Client: The target is a metal-binding protein from Alphaproteobacteria, possibly a single domain of it.

Target sequence: MTYFKIFSLLALLLFSAPSHAGQGAEIKVFKSPYCSCCTAWSEHLRENGFDVSEIKRDDMEAVKRQLGVPQQLESCHTALIDGYVIEGHVPADDIKRLIKERPKGAKGLSVPGMPIGSPGMEQGNHKDKYTTIIFGPEGMGAFARH

Starting minibinder: GMRDLRLPYFENYLSKIASAVKKNPNDRKLRRAFRKLDKIYRKMMRKGLKSLKDLSEEDQEAAEKNLKIAMRRGGIKYLQ

The predicted pose of the binder on its target:
Amino acid sequence: MTYFKIFSLLALLLFSAPSHAGQGAEIKVFKSPYCSCCTAWSEHLRENGFDVSEIKRDDMEAVKRQLGVPQQLESCHTALIDGYVIEGHVPADDIKRLIKERPKGAKGLSVPGMPIGSPGMEQGNHKDKYTTIIFGPEGMGAFARH
Amino acid sequence: GMRDLRLPYFENYLSKIASAVKKNPNDRKLRRAFRKLDKIYRKMMRKGLKSLKDLSEEDQEAAEKNLKIAMRRGGIKYLQ
């Protein structure tokens, strides 16, 4: 009886190591205190398996210059994931495809402006057509059409 | 026009204006314009308004006037 109890406790101790598994991919979202649509985009990402941290900044222009966002591709917020820069209301599926494919020379993705119907910008049944743009040191191009 | 600004675009200008106020703390016209815009913004948040066009005519006029003042004094271009 006594040695069976000791054996069971030893087996439990072997399985008690802390787990680091189960976290979604971490994404850091830099946003102005005034950006209400950024929160809705963050929820879209969480619903799609990302671990989102929102970081409020009052110097978003400096953030965009430091992270290398092309001026013509700017939106309201800027995010970092897996070394990539994500500018604006980029759909979660586009981010997942970027990380899976890792196209040569890619620095990031942008949905310029704030198109109606992009994730976090839903307004009834109205949807603008928009394109997710891939950008890097050698230029920019279409990544996904929506 | 400025009165057609949807909330996210108005917020983006407010962010730039707030930064300009910090850089120019002694500009009373800029600070006053910003305070009026912030008051309008807080009203929009309380009422769930999604565009400057949804404001009363008086508030639309005040928003347009104070955006023009703040952008000029802050060196901010209107890009709509």

Consultant: Every structure and binding effect here is a model's prediction, presumably sensible but never measured.

Client: How does S15K fare? The binder's Ser15, in helix 1, hydrogen-bonds to target Ser32.

Consultant: It ranks worse, so the starting design remains the parent sequence. The model cannot place this mutant reliably. Lysine is probably too long for a spot where a small hydroxyl fits.

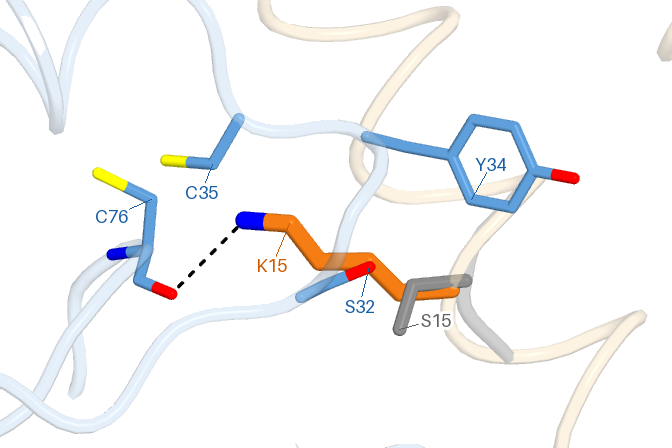
S15K, with the old side chain gray, the new one orange, and target Ser32, Tyr34, Cys35 and Cys76 blue. Only one of the repeated predictions is pictured each time, with dashes for its possible hydrogen bonds; the description keeps to bonds found in a majority of the models.

Client: What about A18L? Ala18, on the same helix, only grazes target Tyr34.

Consultant: The modelled interaction gets stronger, and this becomes the parent sequence. Leu18 rests against target Pro33, Tyr34 and Asp58, apparently filling space that alanine leaves empty. Binder Lys16 also gains a salt bridge to target Glu74, and binder Lys22 settles against target Asp58.

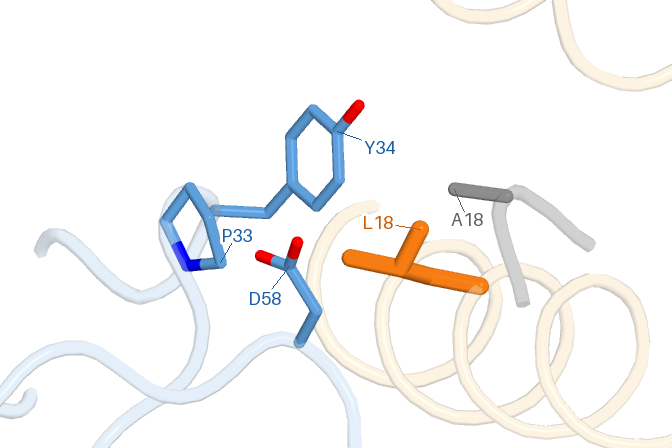
A18L beside target Pro33, Tyr34 and Asp58.

Client: And E11T? Binder Glu11 touches target Tyr34 and Ser36, hydrogen-bonding to both the backbone and side chain of that serine.

Consultant: That is predicted to be very damaging, and no dependable binding arrangement emerges. Short, branched threonine presumably cannot reproduce glutamate's reach or charge.

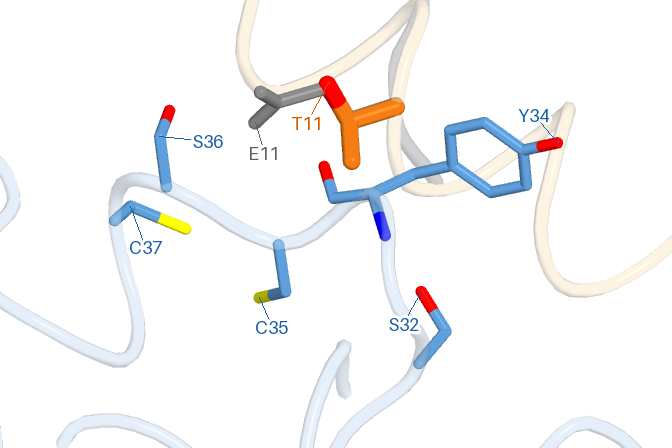
E11T overlaid on the parent's pose, near target Tyr34, Cys35 and Ser36.

Client: M71L is in the binder's helix 3, where Met71 has no lasting contact with the target.

Consultant: This mutant ranks better, and the substitution is carried forward. Leu71 also stays off the target, although binder Ser19 now lies against target Asp59. The contacts offer no direct explanation for the gain.

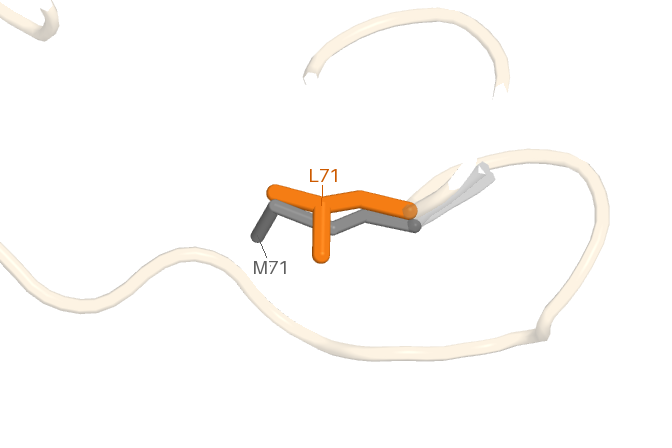
M71L, with no target residue near enough to show.

Client: What does P8F do? Pro8, early in the binder's helix 1, leans on target Met121.

Consultant: It is predicted to diminish binding sharply. Phe8 reaches target Met114 as well as Met121, but binder Ser19 loses its packing against target Asp59. The bulky ring may push the rest of the helix out of position.

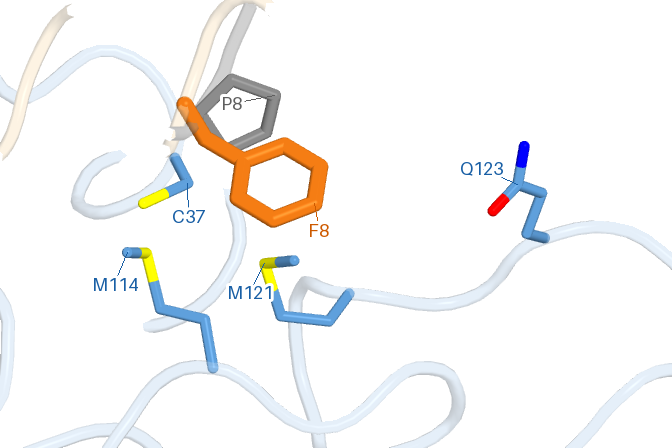
P8F among target Cys37, Met114, Met121 and Gln123.

Client: How about L18F, replacing the leucine that sits against target Pro33, Tyr34 and Asp58?

Consultant: By the model, it is far less likely to bind. The binder shifts, with Phe18 meeting target Met121 and Gln123 instead, and binder Arg6, Glu11 and Ser19 all lose contacts. The original niche seems to have room for leucine but not an aromatic ring.

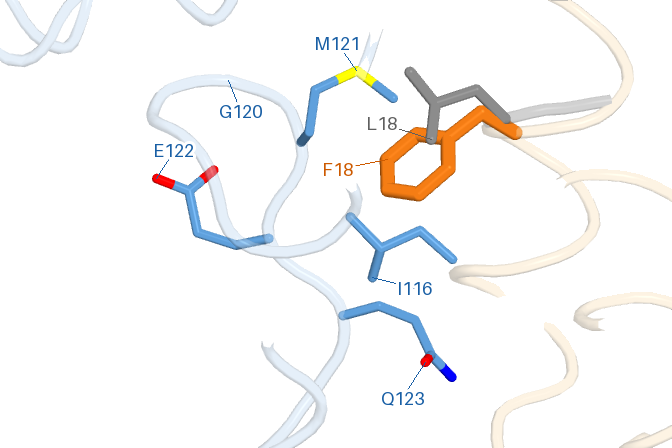
L18F with the parent overlaid on the mutant's pose, near target Ile116, Met121 and Gln123.

Client: Take E11S. The parent's Glu11 lies along target Tyr34, Cys35 and Ser36, with its hydrogen bonds to Ser36.

Consultant: It ranks far worse. Ser11 touches target Tyr34 and bonds to its backbone, but the links to Cys35 and Ser36 vanish. Binder Ser15 gains a bond to target Ser32, while binder Ser19 loses contacts with target Asp59 and Met60. Serine is likely too short to stand in for glutamate.

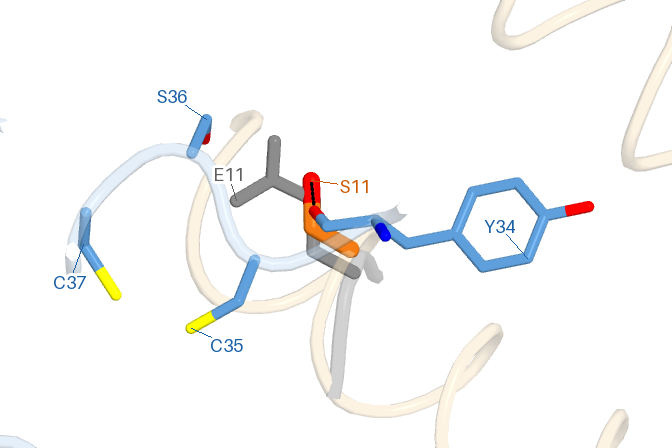
E11S facing target Tyr34, Cys35, Ser36 and Cys37.

Client: And L7S? Binder Leu7 just brushes target Ser36.

Consultant: The modelled interaction gets much weaker. Ser7 makes no persistent contact, and binder Arg6, Glu11 and Ser19 lose interactions, though binder Ser15 bonds to target Ser32. Leucine's own slight contact hardly explains this; perhaps it steadies the start of helix 1.

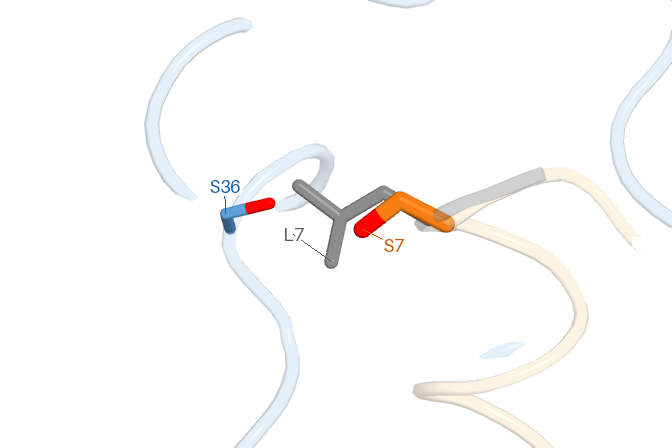
L7S next to target Ser36.

Client: What happens with K23R? Lys23, in the binder's helix 1, scarcely reaches target Asp59.

Consultant: It is predicted to boost binding and joins the parent sequence. Arg23 forms a salt bridge with that aspartate. The charge is unchanged, so the benefit probably comes from arginine's longer reach and its broad guanidinium group, which pairs well with a carboxylate.

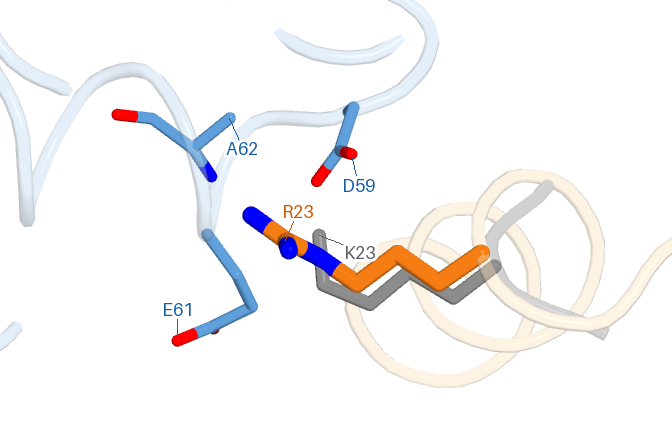
K23R with target Asp59, Glu61 and Ala62.

Client: What of E11Y, which puts a ring where glutamate meets target Tyr34, Cys35 and Ser36?

Consultant: The mutant ranks far below the parent sequence, and the model finds no convincing placement for it. Tyrosine has length, but it is neutral and probably too bulky to fit against this stretch of target backbone.

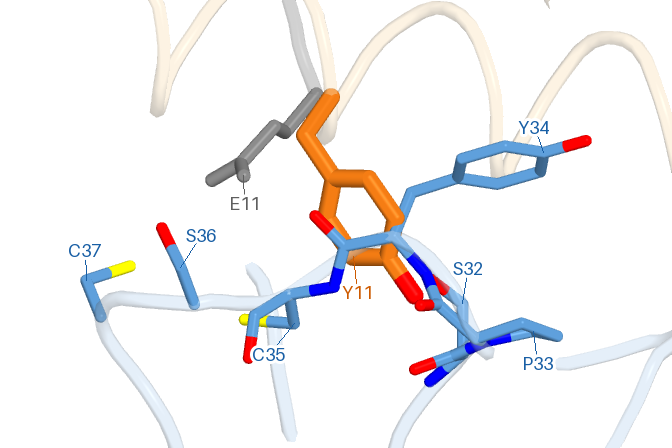
E11Y superimposed on the parent's pose, alongside target Ser32 through Cys37.

Client: And N12K? Binder Asn12 nestles against target Cys76 and Met114.

Consultant: Predicted binding falls steeply. Lys12 keeps only Met114, and binder Ser19 loses its hold on target Met60 and Glu61, despite added packing by binder Pro8 and Asp38. A compact, neutral side chain seems to suit this sulfur-rich patch better than a long, charged one.

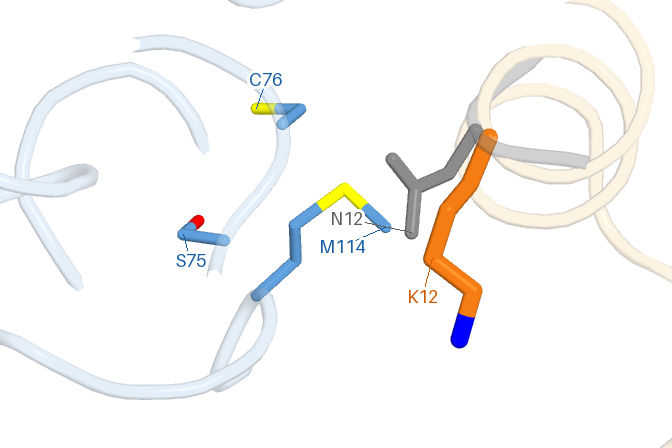
N12K near target Ser75, Cys76 and Met114.

Client: F34L is in helix 2, where the binder's Phe34 presses against the target's Tyr34.

Consultant: This substitution is predicted to be advantageous, so the parent sequence takes it on. Leu34 only skims the tyrosine, which leaves the gain unexplained by contacts. Possibly a smaller side chain lets its neighbours settle around the target's ring.

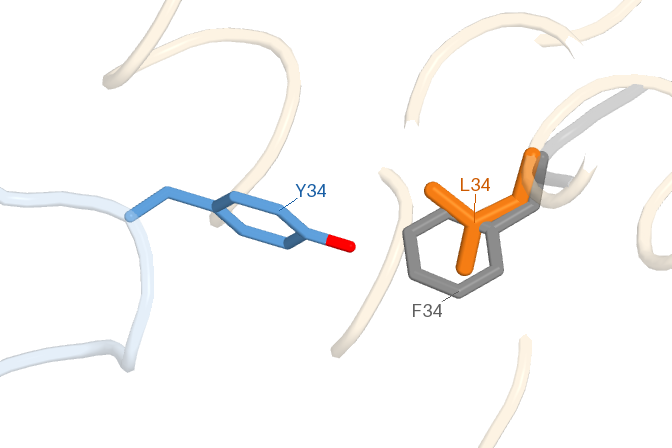
The binder's F34L beside the target's Tyr34.

Client: How does P8I compare? In this parent, Pro8 touches target Cys37 and Met121.

Consultant: It ranks worse. Ile8 contacts target Met114 and Met121, and binder Leu5 and Ser15 pick up interactions. However, binder Tyr9 loses its bond to the target's Met114 backbone, and binder Glu11 its packing against target Cys35 and Ser36. As with phenylalanine, replacing compact proline may disturb how the helix sits.

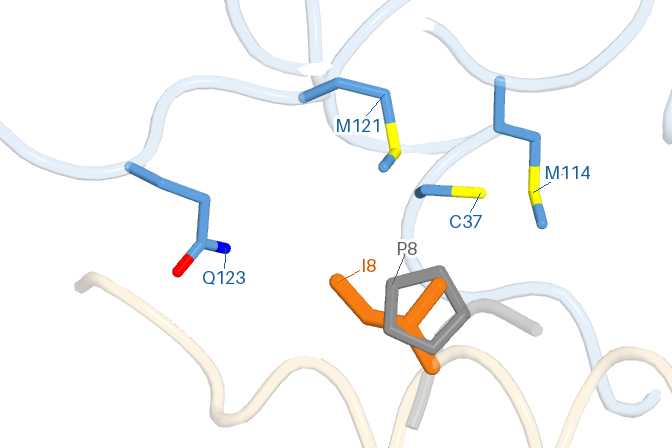
P8I surrounded by target Cys37, Met114, Met121 and Gln123.

Client: What about S19K? Binder Ser19 touches target Asp59 and Glu61, hydrogen-bonding to Asp59 and to the backbone of Met60 and Glu61.

Consultant: The model makes it much less likely to bind and gives no trustworthy pose. Although lysine complements the acidic surroundings in charge, it probably cannot fit where serine tucks close to the backbone.

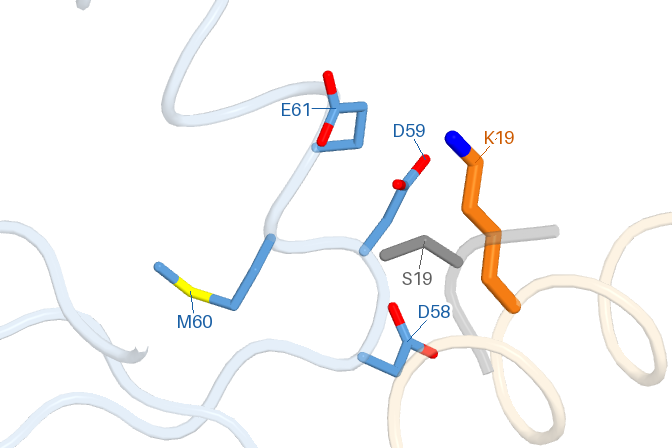
S19K against target Asp58, Asp59, Met60 and Glu61.

Client: And D38E? Asp38, in the binder's helix 2, hydrogen-bonds to target Tyr34.

Consultant: It is predicted to be tolerated, ranking about level, and the parent sequence keeps aspartate. Glu38 preserves the bond and adds packing against the tyrosine, suggesting that either carboxylate can serve here.

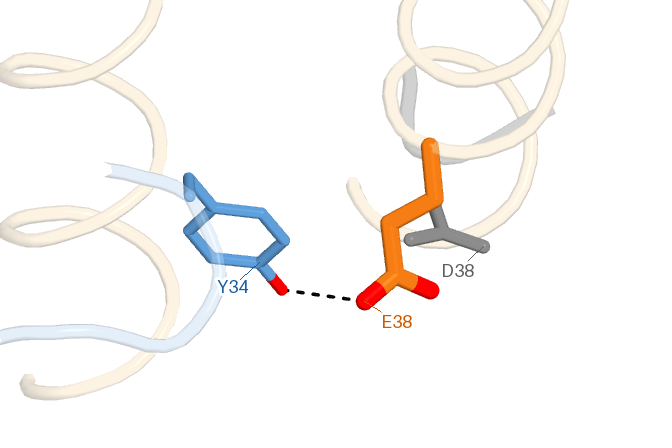
D38E alongside target Tyr34.

Client: What does L7H do to binder Leu7, with its glancing touch on target Ser36?

Consultant: It greatly weakens the modelled interaction. The binder adopts a different pose, in which His7 faintly contacts target Glu74. With serine also faring poorly, the position may need a hydrophobic side chain to support the binder's local structure.

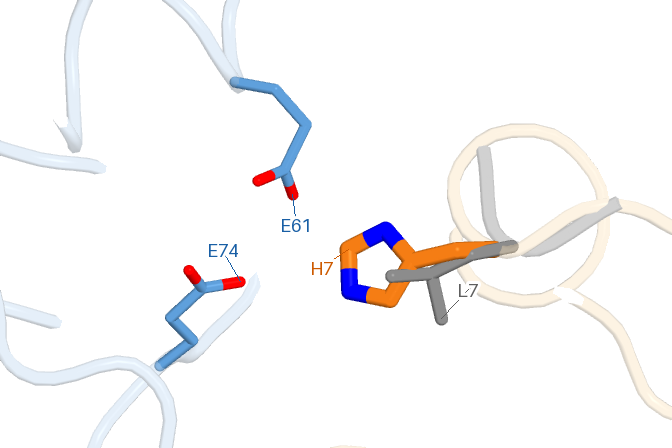
L7H with the parent overlaid on the mutant's pose, near target Glu61 and Glu74.

Client: And D38Y, swapping out the aspartate that bonds to target Tyr34?

Consultant: That ranks far worse, with no reliable docking. Since glutamate is tolerated, the likely trouble is the lost carboxylate, the ring's bulk, or both.

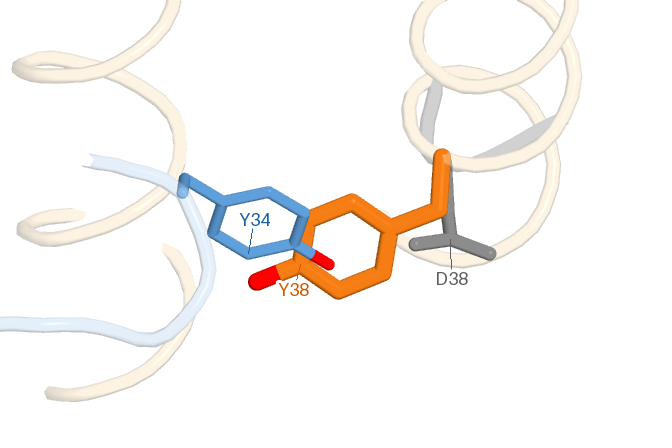
D38Y placed on the parent's pose, beside target Tyr34.

Client: How about L14K? Leu14, in the binder's helix 1, also lies against target Tyr34.

Consultant: It is predicted to be severely damaging. The pose moves, Lys14 finds no stable partner, and binder Lys16 and Ser19 lose contacts with target Glu61. The tyrosine ring presumably needs a nonpolar surface here, which lysine supplies poorly.

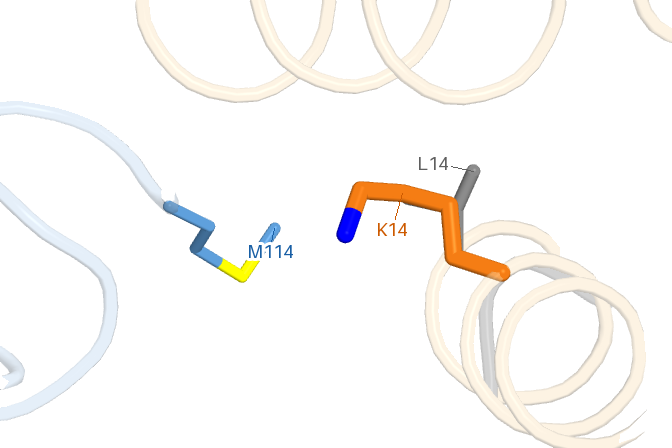
L14K with the parent superimposed on the mutant's pose, near target Met114.

Client: What about E11D? It shortens the glutamate that touches target Tyr34, Cys35 and Ser36 and hydrogen-bonds to Ser36.

Consultant: This mutant is far less likely to bind, by the model, even though Asp11 retains those interactions. Binder Tyr9, Ser15 and Asp38 gain contacts, but binder Lys16 loses its salt bridges to target Glu61 and Glu74, and binder Ser19 its bond to the Glu61 backbone. The shorter side chain may tug the helix toward target Ser36 at the expense of contacts farther along. Taken together, the mutants here suggest that glutamate's particular length matters, and charge alone is not enough.

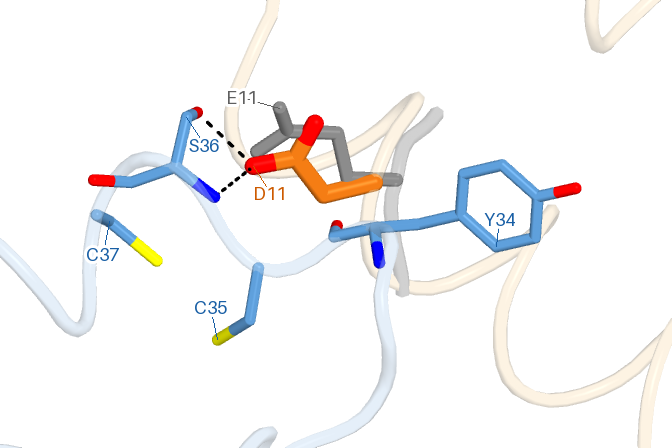
E11D next to target Tyr34, Cys35, Ser36 and Cys37.

Client: Which design comes out best overall?

Consultant: The one carrying A18L/K23R/F34L/M71L. It ranks far better than the start, and its interface is predicted with confidence.

Its sequence: GMRDLRLPYFENYLSKILSAVKRNPNDRKLRRALRKLDKIYRKMMRKGLKSLKDLSEEDQEAAEKNLKIALRRGGIKYLQ

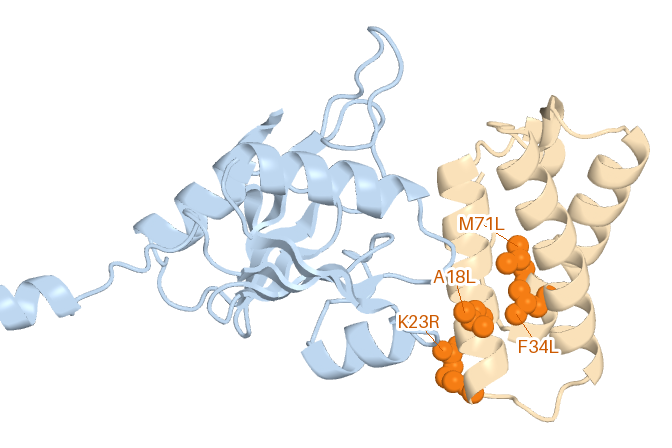
The whole final complex, with the target pale blue, the binder pale orange, and side chains that differ from the start as orange spheres.

Client: So what does this target want from a binder?

Consultant: The predictions favor a closely seated helix 1, with helix 2 helping to surround target Tyr34. Around that ring, they prefer aliphatic side chains at binder Leu14 and Leu18 and either acidic residue at position 38, while binder Tyr41 adds packing and a bond to the target backbone. Binder position 11 calls for glutamate, bonded to target Ser36.

At one end of helix 1, compact Pro8 and neutral Asn12, together with Tyr9, cover the target's cysteines and methionines. At the other, binder Lys16, Lys22 and Arg23 pair with the target's acidic Glu61, Glu74, Asp58 and Asp59, while the binder's small Ser19 bonds to the backbone among them. Leucine is also favored at binder positions 7, 34 and 71, despite little or no target contact.

The predictions disfavor aromatic rings at binder positions 8, 11, 18 and 38, lysine at 12, 14, 15 and 19, polar replacements at 7, and shorter side chains at 11. An added contact seems worthwhile only when the rest of the helix stays in place.